Mutating a minibinder against an Actinomycetota heme-binding protein

The starting design is a 68-residue minibinder built from three helices, and it has no reliably modelled position on its target. That target is a heme-binding protein from an Actinomycetota bacterium, possibly just one domain of it. All structures and binding effects described here come from computation, and none was measured in a laboratory.

Target sequence: MTEKQPYIVLKRYPDMELRDYPAGMQIETEVNGDFINAGSVGFRPLVNFISGNNKARQAIAMTAPVIQESVTTSRHKVRFVMPEGMDPSSTPAPADSRVVAIEVPAHLAAARKFGGSWNKEKFEKEGATLLEEVAKAGLVPQGNLYWSRFDPPWKPGFLKHNEVLIRVKKAGSKSGS

Starting binder: MSPAEREFFRLVRRYLRLARRRGHPNYEEARNTYFRGTGAYEQAAPNPSDDDLEFASSFLRKAVALLE

Structure prediction before any mutation:
């Protein structure tokens, strides 16, 4: 069973969850191209990293989810979440210049689960729904939407678990008032 | 289904049968290697190229070899 990125659900809404994510390490690569193909292209340097293509030659366990964020319509970031307990000192340096290790601070995120195959129009529609629900809840979005994929390839598309997310702050936080 | 995609899923089935024996000394390494391969396939779905399938299958072959 693949380790999953940890979080605590703070509140359940009809169409989303508010979650508290602990600080953690991720690895990231940036890909030019279309949204659909970016995941597979970006996946390769990341999976090579966890297979031992790093300065320590360390094999690292695969986790879920794989995360994708669109910086622009043609530039995308793909990320893996490092296993729980890794920090900057225990995360090996990349050997491939396309890969960077990043420390993601603890944060809140709104998350909306949805099913179906990897489809750009559906993902855009689900993202728009999430942003509407965030606004209705009085939460303040921070940064871009991002997407997470959890499922193995043999699972039928209608049973697949995808999520769209955005980092948020509660209304009246010190940064906004 | 293409011959490359059939081979990928053949390797998946082979791995799953071998992995029933959780006491194998390479069990955890094989399991991690397997998930790297299935993750690669999933990221290329639903229309993986032959190159995508070969990349994913390379991990499956390694995972199977670790358990044989």
């Amino acid at each position: 069973m693949t380790e999953k990125q940890p979080y605590i659900v703070l509140k359940r809404y009809p169409d989303m969850e508010l979650r508290d994510y602990p600080a953690g390490m991720q690895i990231e690569t940036e890909v030019n191209g279309d949204f659909i193909n970016a995941g597979s292209v970006g996946f390769r340097p990341l999976v090579n990293f966890i297979s031992g293509n790093n300065k320590a030659r360390q094999a690292i366990a695969m986790t879920a989810p794989v995360i994708q964020e669109s910086v622009t319509t043609s530039r995308h970031k793909v990320r893996f979440v490092m296993p729980e307990g890794m920090d900057p000192s225990s995360t090996p340096a990349p050997a491939d210049s396309r890969v960077v290790a990043i420390e993601v601070p603890a944060h809140l995120a709104a998350a909306r689960k949805f099913g179906g195959s990897w489809n750009k129009e559906k993902f855009e529609k689900e993202g728009a729904t999430l942003l509407e629900e965030v606004a209705k809840a009085g939460l303040v979005p921070q940064g871009n939407l991002y997407w997470s994929r959890f499922d193995p390839p043999w699972k039928p598309g209608f049973l697949k678990h995808n999520e769209v997310l955005i980092r948020v702050k509660k209304a009246g936080s010190k940064s906004g008032s | 289904m293409s011959p490359a995609e059939r081979e990928f899923f053949r390797l998946v089935r082979r791995y799953l049968r071998l992995a029933r024996r959780r006491g194998h000394p390479n069990y955890e390494e094989a399991r991690n290697t397997y998930f790297r391969g299935t993750g690669a396939y999933e990221q290329a779905a639903p229309n993986p190229s032959d190159d995508d399938l070969e990349f994913a299958s390379s991990f499956l072959r390694k995972a199977v070899a670790l358990l044989e």

Each variant is made from the best design so far, called the template, and compared with it. Mutations are always in the binder.

The first mutation, P46->A, replaces a loop proline that has no assignable contacts. The predicted outcome is a loss of affinity. The variant's placement is also uncertain, so contacts cannot explain the loss, though removing a proline may loosen the loop.

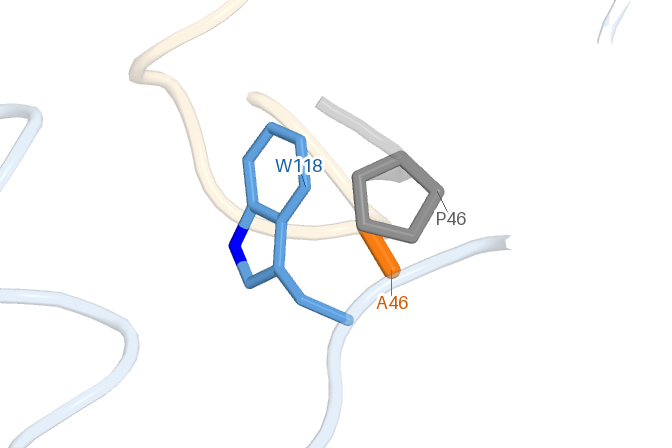
P46->A near target W118, with the old side chain gray, the new one orange and target residues blue, as in every close-up. Throughout, dashed lines are the polar contacts of just the one model drawn; the text counts only contacts that most of the models share.

D52->N/F55->Y changes helix 3, where neither residue has a known partner. This variant's modelled affinity is lower than the template's. It removes a charge and adds a hydroxyl without finding a clear pose, and the two effects cannot be separated.

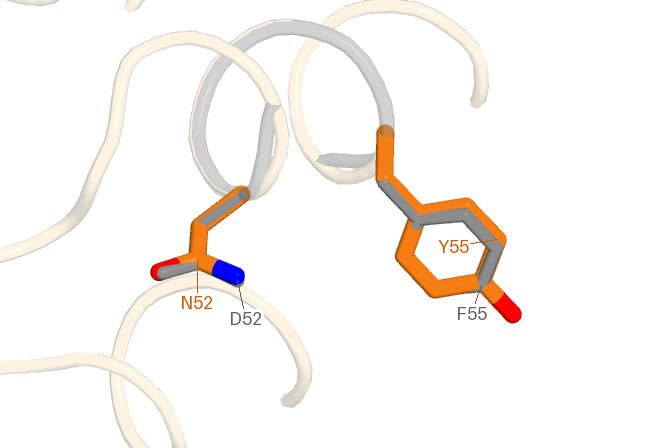
D52->N/F55->Y, with the old binder overlaid on the new pose and no target residue close enough to draw.

D52->S puts a small, neutral side chain in place of the same aspartate. It is predicted to weaken binding, and again no dependable interface appears.

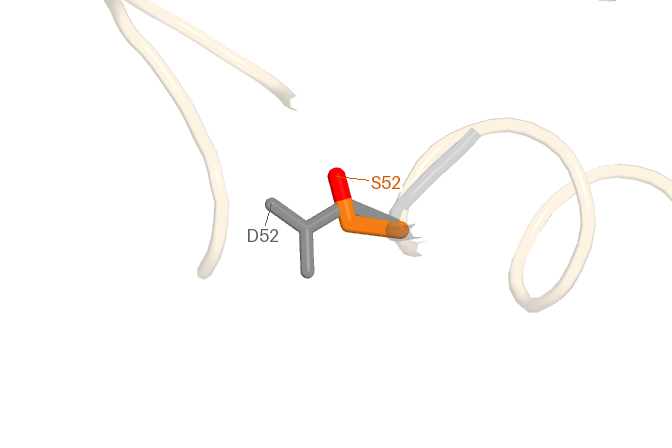
D52->S, with the old binder overlaid on the new pose and no target residue in range.

D52->E keeps the negative charge and lengthens the side chain. Against the template, the computed advantage goes to the template, and the pose stays unresolved. Since glutamate also loses, charge alone cannot account for the results at this position.

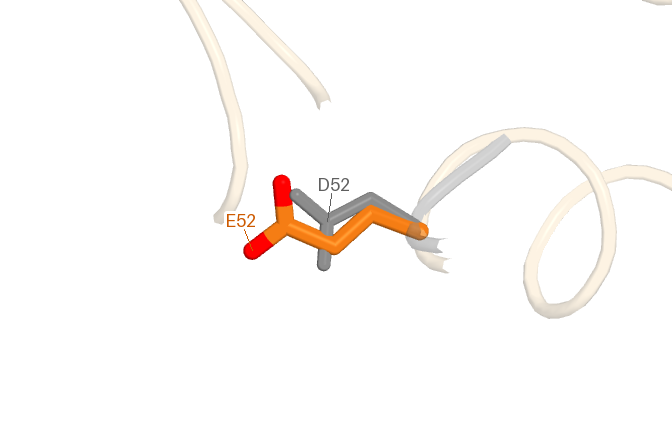
D52->E, with the old binder overlaid on the new pose and no nearby target residue to show.

R36->Y exchanges a flexible, charged residue in helix 2, likewise without defined contacts, for an aromatic one. The prediction is a large gain of affinity, and the binder now takes up a definite pose. Y36 packs against target V47, I50, S51 and M62 and hydrogen-bonds to the backbone of target I50 and I60. Tyrosine probably suits this spot because its ring covers nonpolar side chains while its hydroxyl reaches exposed backbone. This variant becomes the template.

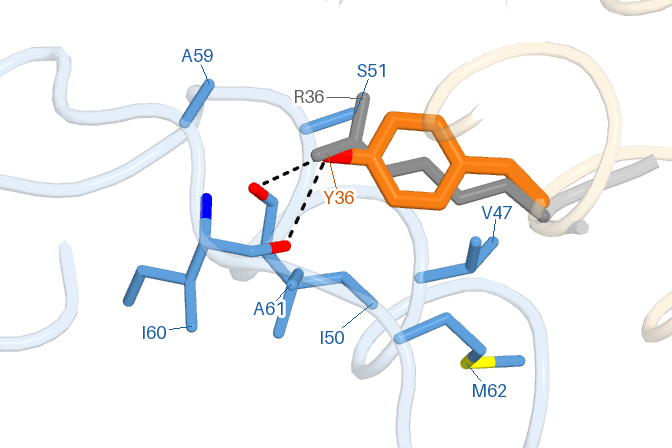
R36->Y among target V47, I50, S51, A59, I60, A61 and M62.

Y36->W/D52->N alters that tyrosine together with D52, which in this pose forms a salt bridge with target R44. The variant's expected affinity is lower. W36 keeps the packing and reaches target A59 but makes no backbone hydrogen bonds, while N52 only grazes target S40 and R44. Either lost polar interaction could be responsible.

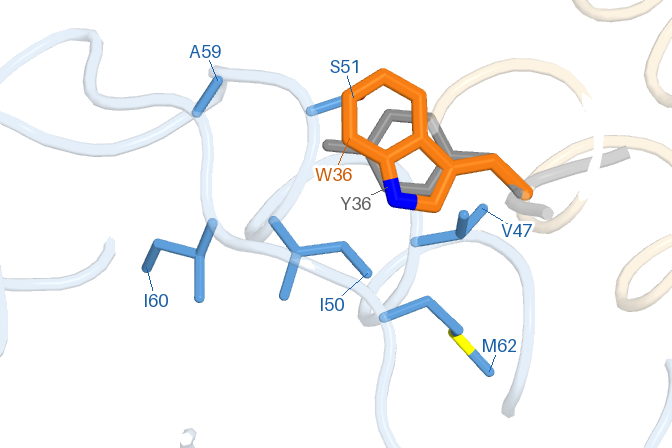
Y36->W beside target V47, I50, S51, A59, I60 and M62.

R31->E reverses the charge of a helix 2 residue that rests on target M1 and hydrogen-bonds to its backbone. It leaves predicted binding about as it is, and the template keeps R31. E31 hardly reaches M1, which suggests that this contact at the target's chain end is worth little.

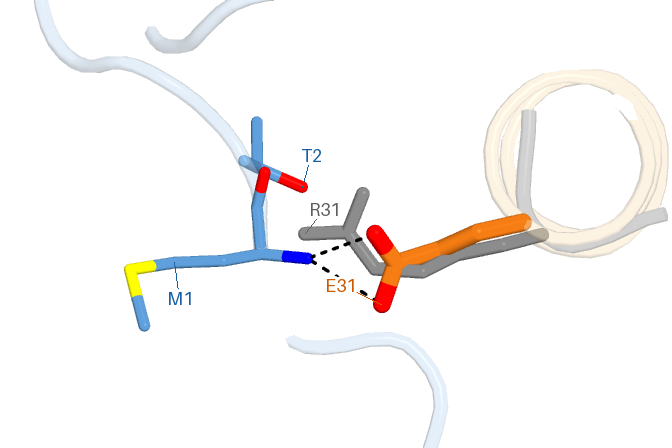
R31->E next to target M1 and T2.

Y36->F/D51->E removes the hydroxyl from the tyrosine lying on target V47, I50, S51 and M62, and lengthens a helix 3 aspartate that pairs with target R44. The modelled comparison favors the template by a wide margin. The variant has no settled pose. Phenylalanine cannot make tyrosine's side-chain hydrogen bonds, a plausible cause, but the change at position 51 may contribute.

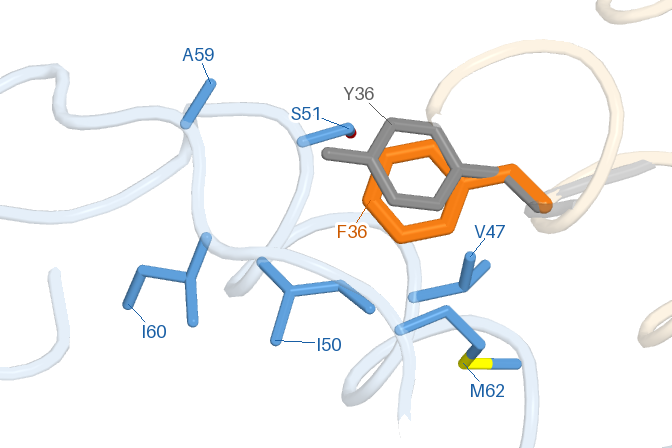
Y36->F, with the variant overlaid on the earlier pose, near target V47, I50, S51, I60 and M62.

F35->H/F55->L replaces two phenylalanines. F35 in helix 2 lies against target M1, M62 and W154, and F55 in helix 3 against target R44 and V47. The predicted result is a gain of affinity, and both mutations enter the template. H35 retains only M62 and L55 only R44. Binder R31 also stops packing on target M1, T38 leaves target P153, and D51 loses its salt bridge to target R44. These thinner contacts do not explain the gain, and neither mutation can be credited alone.

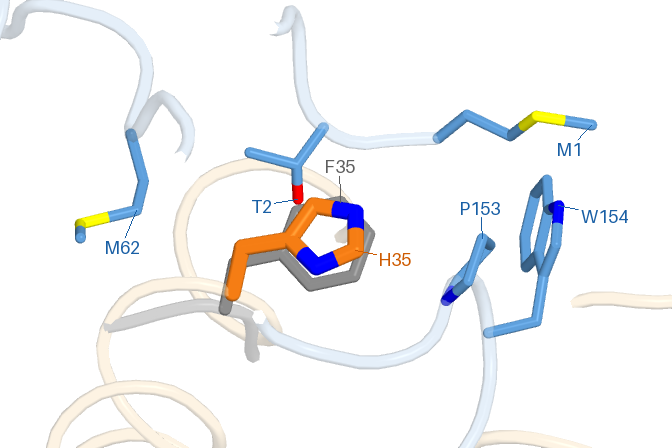
F35->H with target M1, T2, M62, P153 and W154.

T38->A trims a helix 2 threonine that just brushes target D151. Computed affinity is about the same as the template's, so T38 stays. A38 packs on target W154, and binder L55 picks up target V47. Threonine's hydroxyl and branching appear dispensable here.

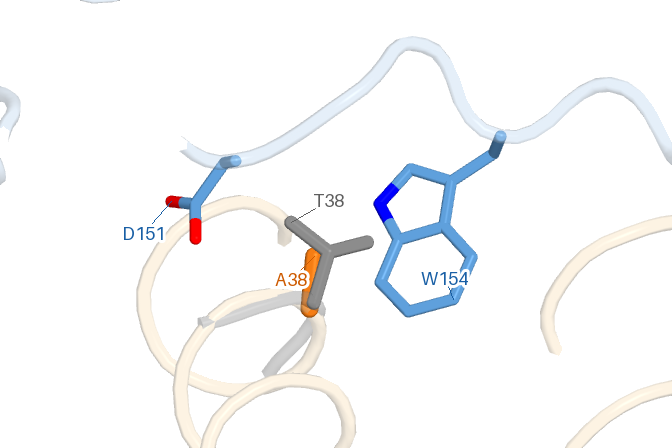
T38->A near target D151 and W154.

Y27->F takes the hydroxyl off a helix 2 tyrosine with no lasting target contact. Predicted binding is essentially unchanged, and the template is kept. F27 also stays clear of the target, so there is probably little interaction to gain or lose.

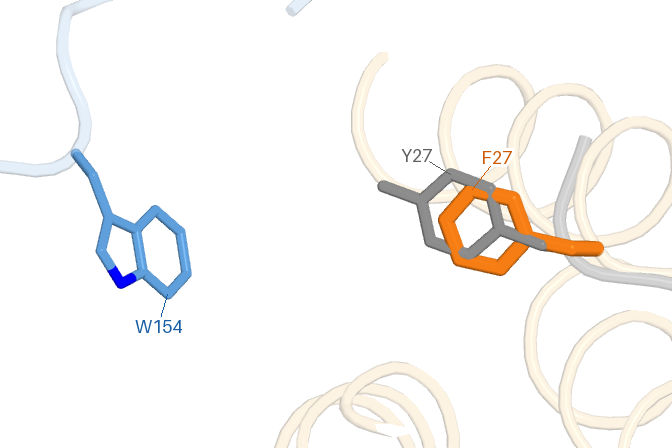
Y27->F with target W154.

L16->Y enlarges a helix 1 residue that makes no regular contact with the target. In the modelled comparison, the template comes out ahead. Y16 only skims target W154, while binder T38 gains packing on target P153 and E42 a salt bridge to target R149. Added contacts do not account for a loss; the larger ring may sit poorly within the binder itself.

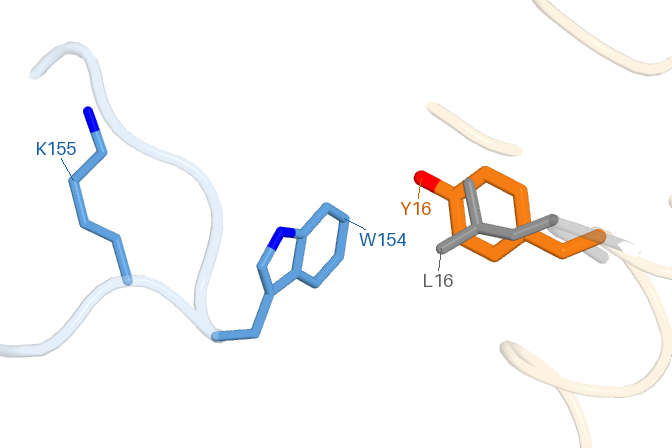
L16->Y near target W154 and K155.

A44->L adds bulk in helix 2, where the alanine lightly touches target S40. The prediction is a large loss of affinity. The binder no longer has a reliable pose, perhaps because leucine needs more room than this approach to the target helix allows.

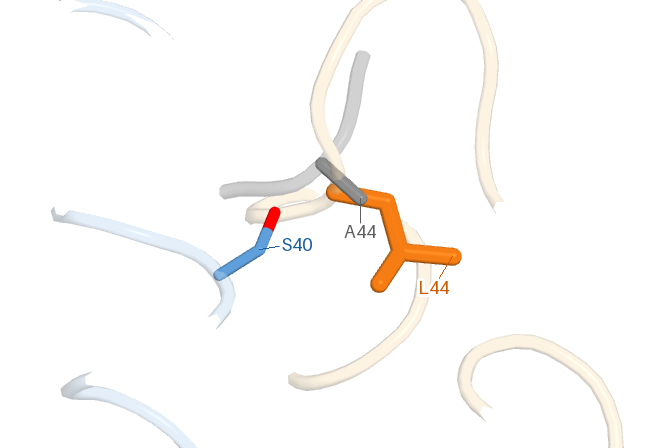
A44->L beside target S40.

F9->M/Y36->F combines a change in helix 1, where F9 has no persistent target contact, with removal of the hydroxyl from Y36, the residue bonded to the backbone of target I50 and I60. Expected affinity is far below the template's, and the pose becomes uncertain. M9 could disturb the binder's fold, but both variants carrying F36 lose their pose, which points toward the missing hydroxyl without isolating it.

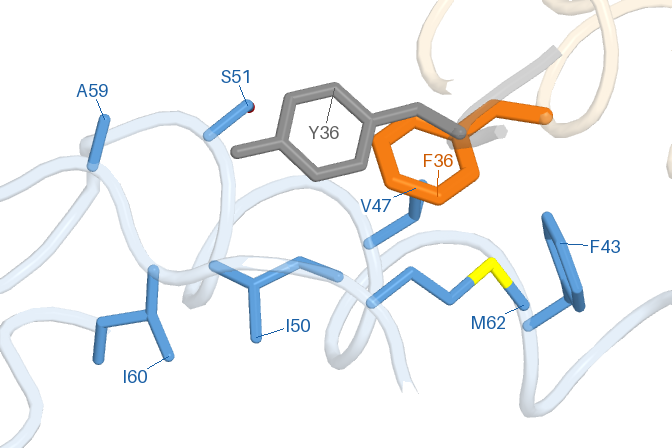
Y36->F among target F43, V47, I50, S51, I60 and M62.

A40->L enlarges a helix 2 alanine that sits against target F43. It is predicted to weaken binding greatly. L40 touches both F43 and V47 of the target, and binder D52 gains a salt bridge to target R44. However, binder E42 loses its backbone hydrogen bond to target R149, D51 loses its own to target R44, and Q43 comes off target V66. The leucine probably acts as a wedge, gaining local contact while displacing its neighbors.

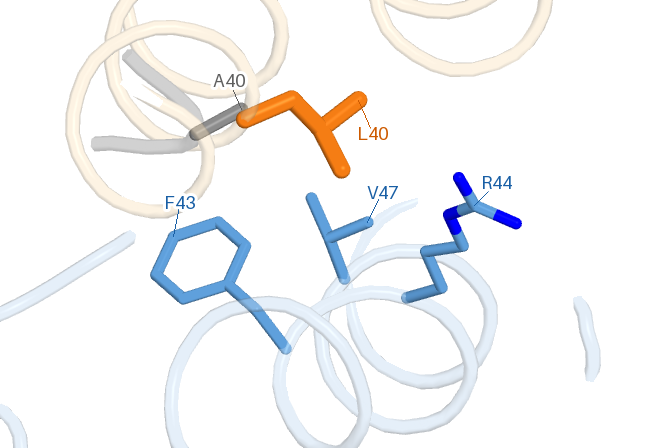
A40->L against target F43, R44 and V47.

E42->F replaces a helix 2 glutamate with mixed surroundings. It forms a salt bridge with target K160 and a backbone hydrogen bond to target R149, and it packs on target P152 and the like-charged D151. The computed comparison is roughly a tie, so E42 remains. F42 keeps the backbone bond and the packing and adds target W154. Binder Y34 gains a hydrogen bond to W154, while H35 and Q43 reach target T2 and G39, respectively. New contacts and relief from charge repulsion may offset the lost salt bridge.

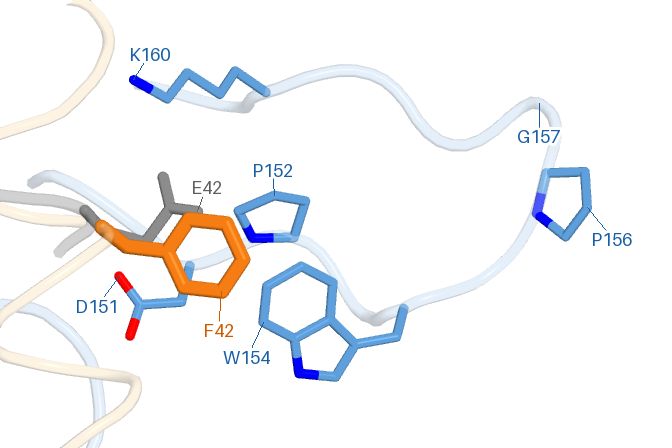
E42->F with target D151, P152, W154, P156, G157 and K160.

T33->E introduces a negative charge at a helix 2 position with no sustained target contact. The predicted outcome is a gain of affinity, and E33 joins the template. It makes no lasting contact either, and binder N32 stops packing on target A61, so the interface offers no explanation. Glutamate favors helices more than threonine does and may steady this one.

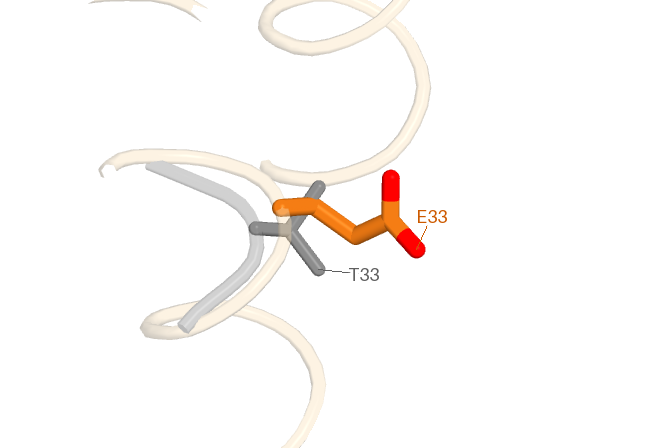
T33->E, with no target residue close enough to draw.

Y36->L substitutes an aliphatic side chain for the tyrosine that covers target V47, I50, S51 and M62 and bonds to the nearby backbone. Modelled affinity is much lower than the template's, and no clear pose remains. This mutation is made alone, so the loss belongs to position 36. Hydrophobicity is apparently insufficient without tyrosine's shape and hydrogen bonding.

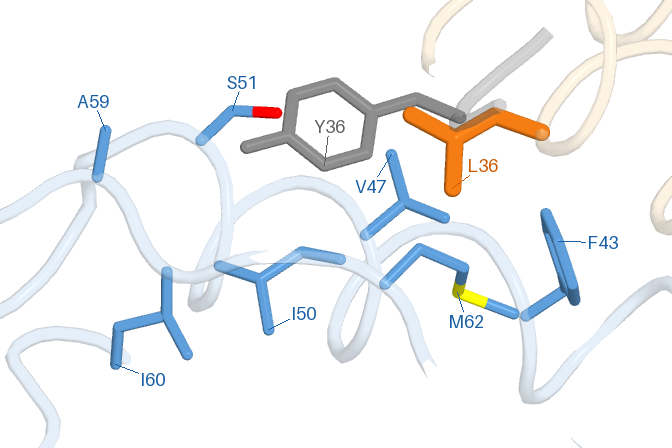
Y36->L among target F43, V47, I50, S51, I60 and M62.

The best design overall carries T33->E/F35->H/R36->Y/F55->L. Its predicted binding is far better than that of the starting design, and its interface is modelled with confidence.

Final binder: MSPAEREFFRLVRRYLRLARRRGHPNYEEARNEYHYGTGAYEQAAPNPSDDDLELASSFLRKAVALLE

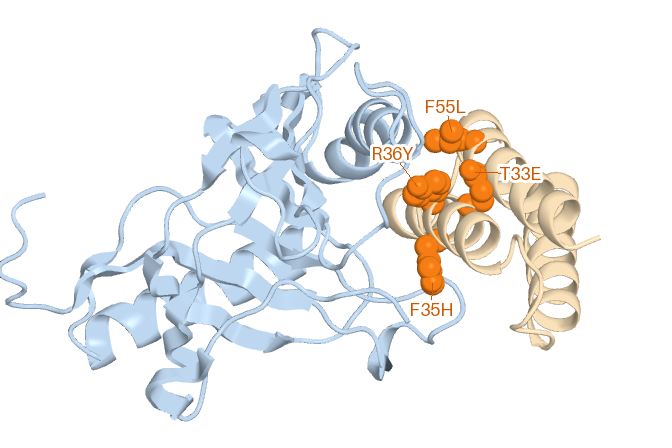
The whole final complex, with the target pale blue, the binder pale orange and side chains that differ from the start as orange spheres.

Against this target, the predictions favor a binder that presents helix 2, with tyrosine at position 36. Its ring lies on target V47, I50, S51 and M62, and it hydrogen-bonds to the backbone of target I50 and I60. Every variant that replaces this tyrosine fares worse. The predictions also favor small side chains at binder position 40, against target F43, and position 44, near target S40. Leucine is one to avoid at both.

Further along the interface, binder Y34 and T38 pack on target W154, and Y41 on target P153. Binder Q43 packs on target F43 and V66 and hydrogen-bonds to R149, and F59 in helix 3 covers target V47 and S51. Of these, only position 38 was varied, and it accepts alanine. Position 42 bonds to target R149 through its backbone and tolerates either glutamate, paired with target K160, or phenylalanine, resting on target W154. The charge at position 31 seems to matter little.

H35 on target M62 and L55 on target R44 are favored as a pair, and glutamate is favored at position 33 despite having no steady partner. The predictions give no support to adding bulk simply to touch more of the target: they favor a well-matched tyrosine, with small residues where the helices come close.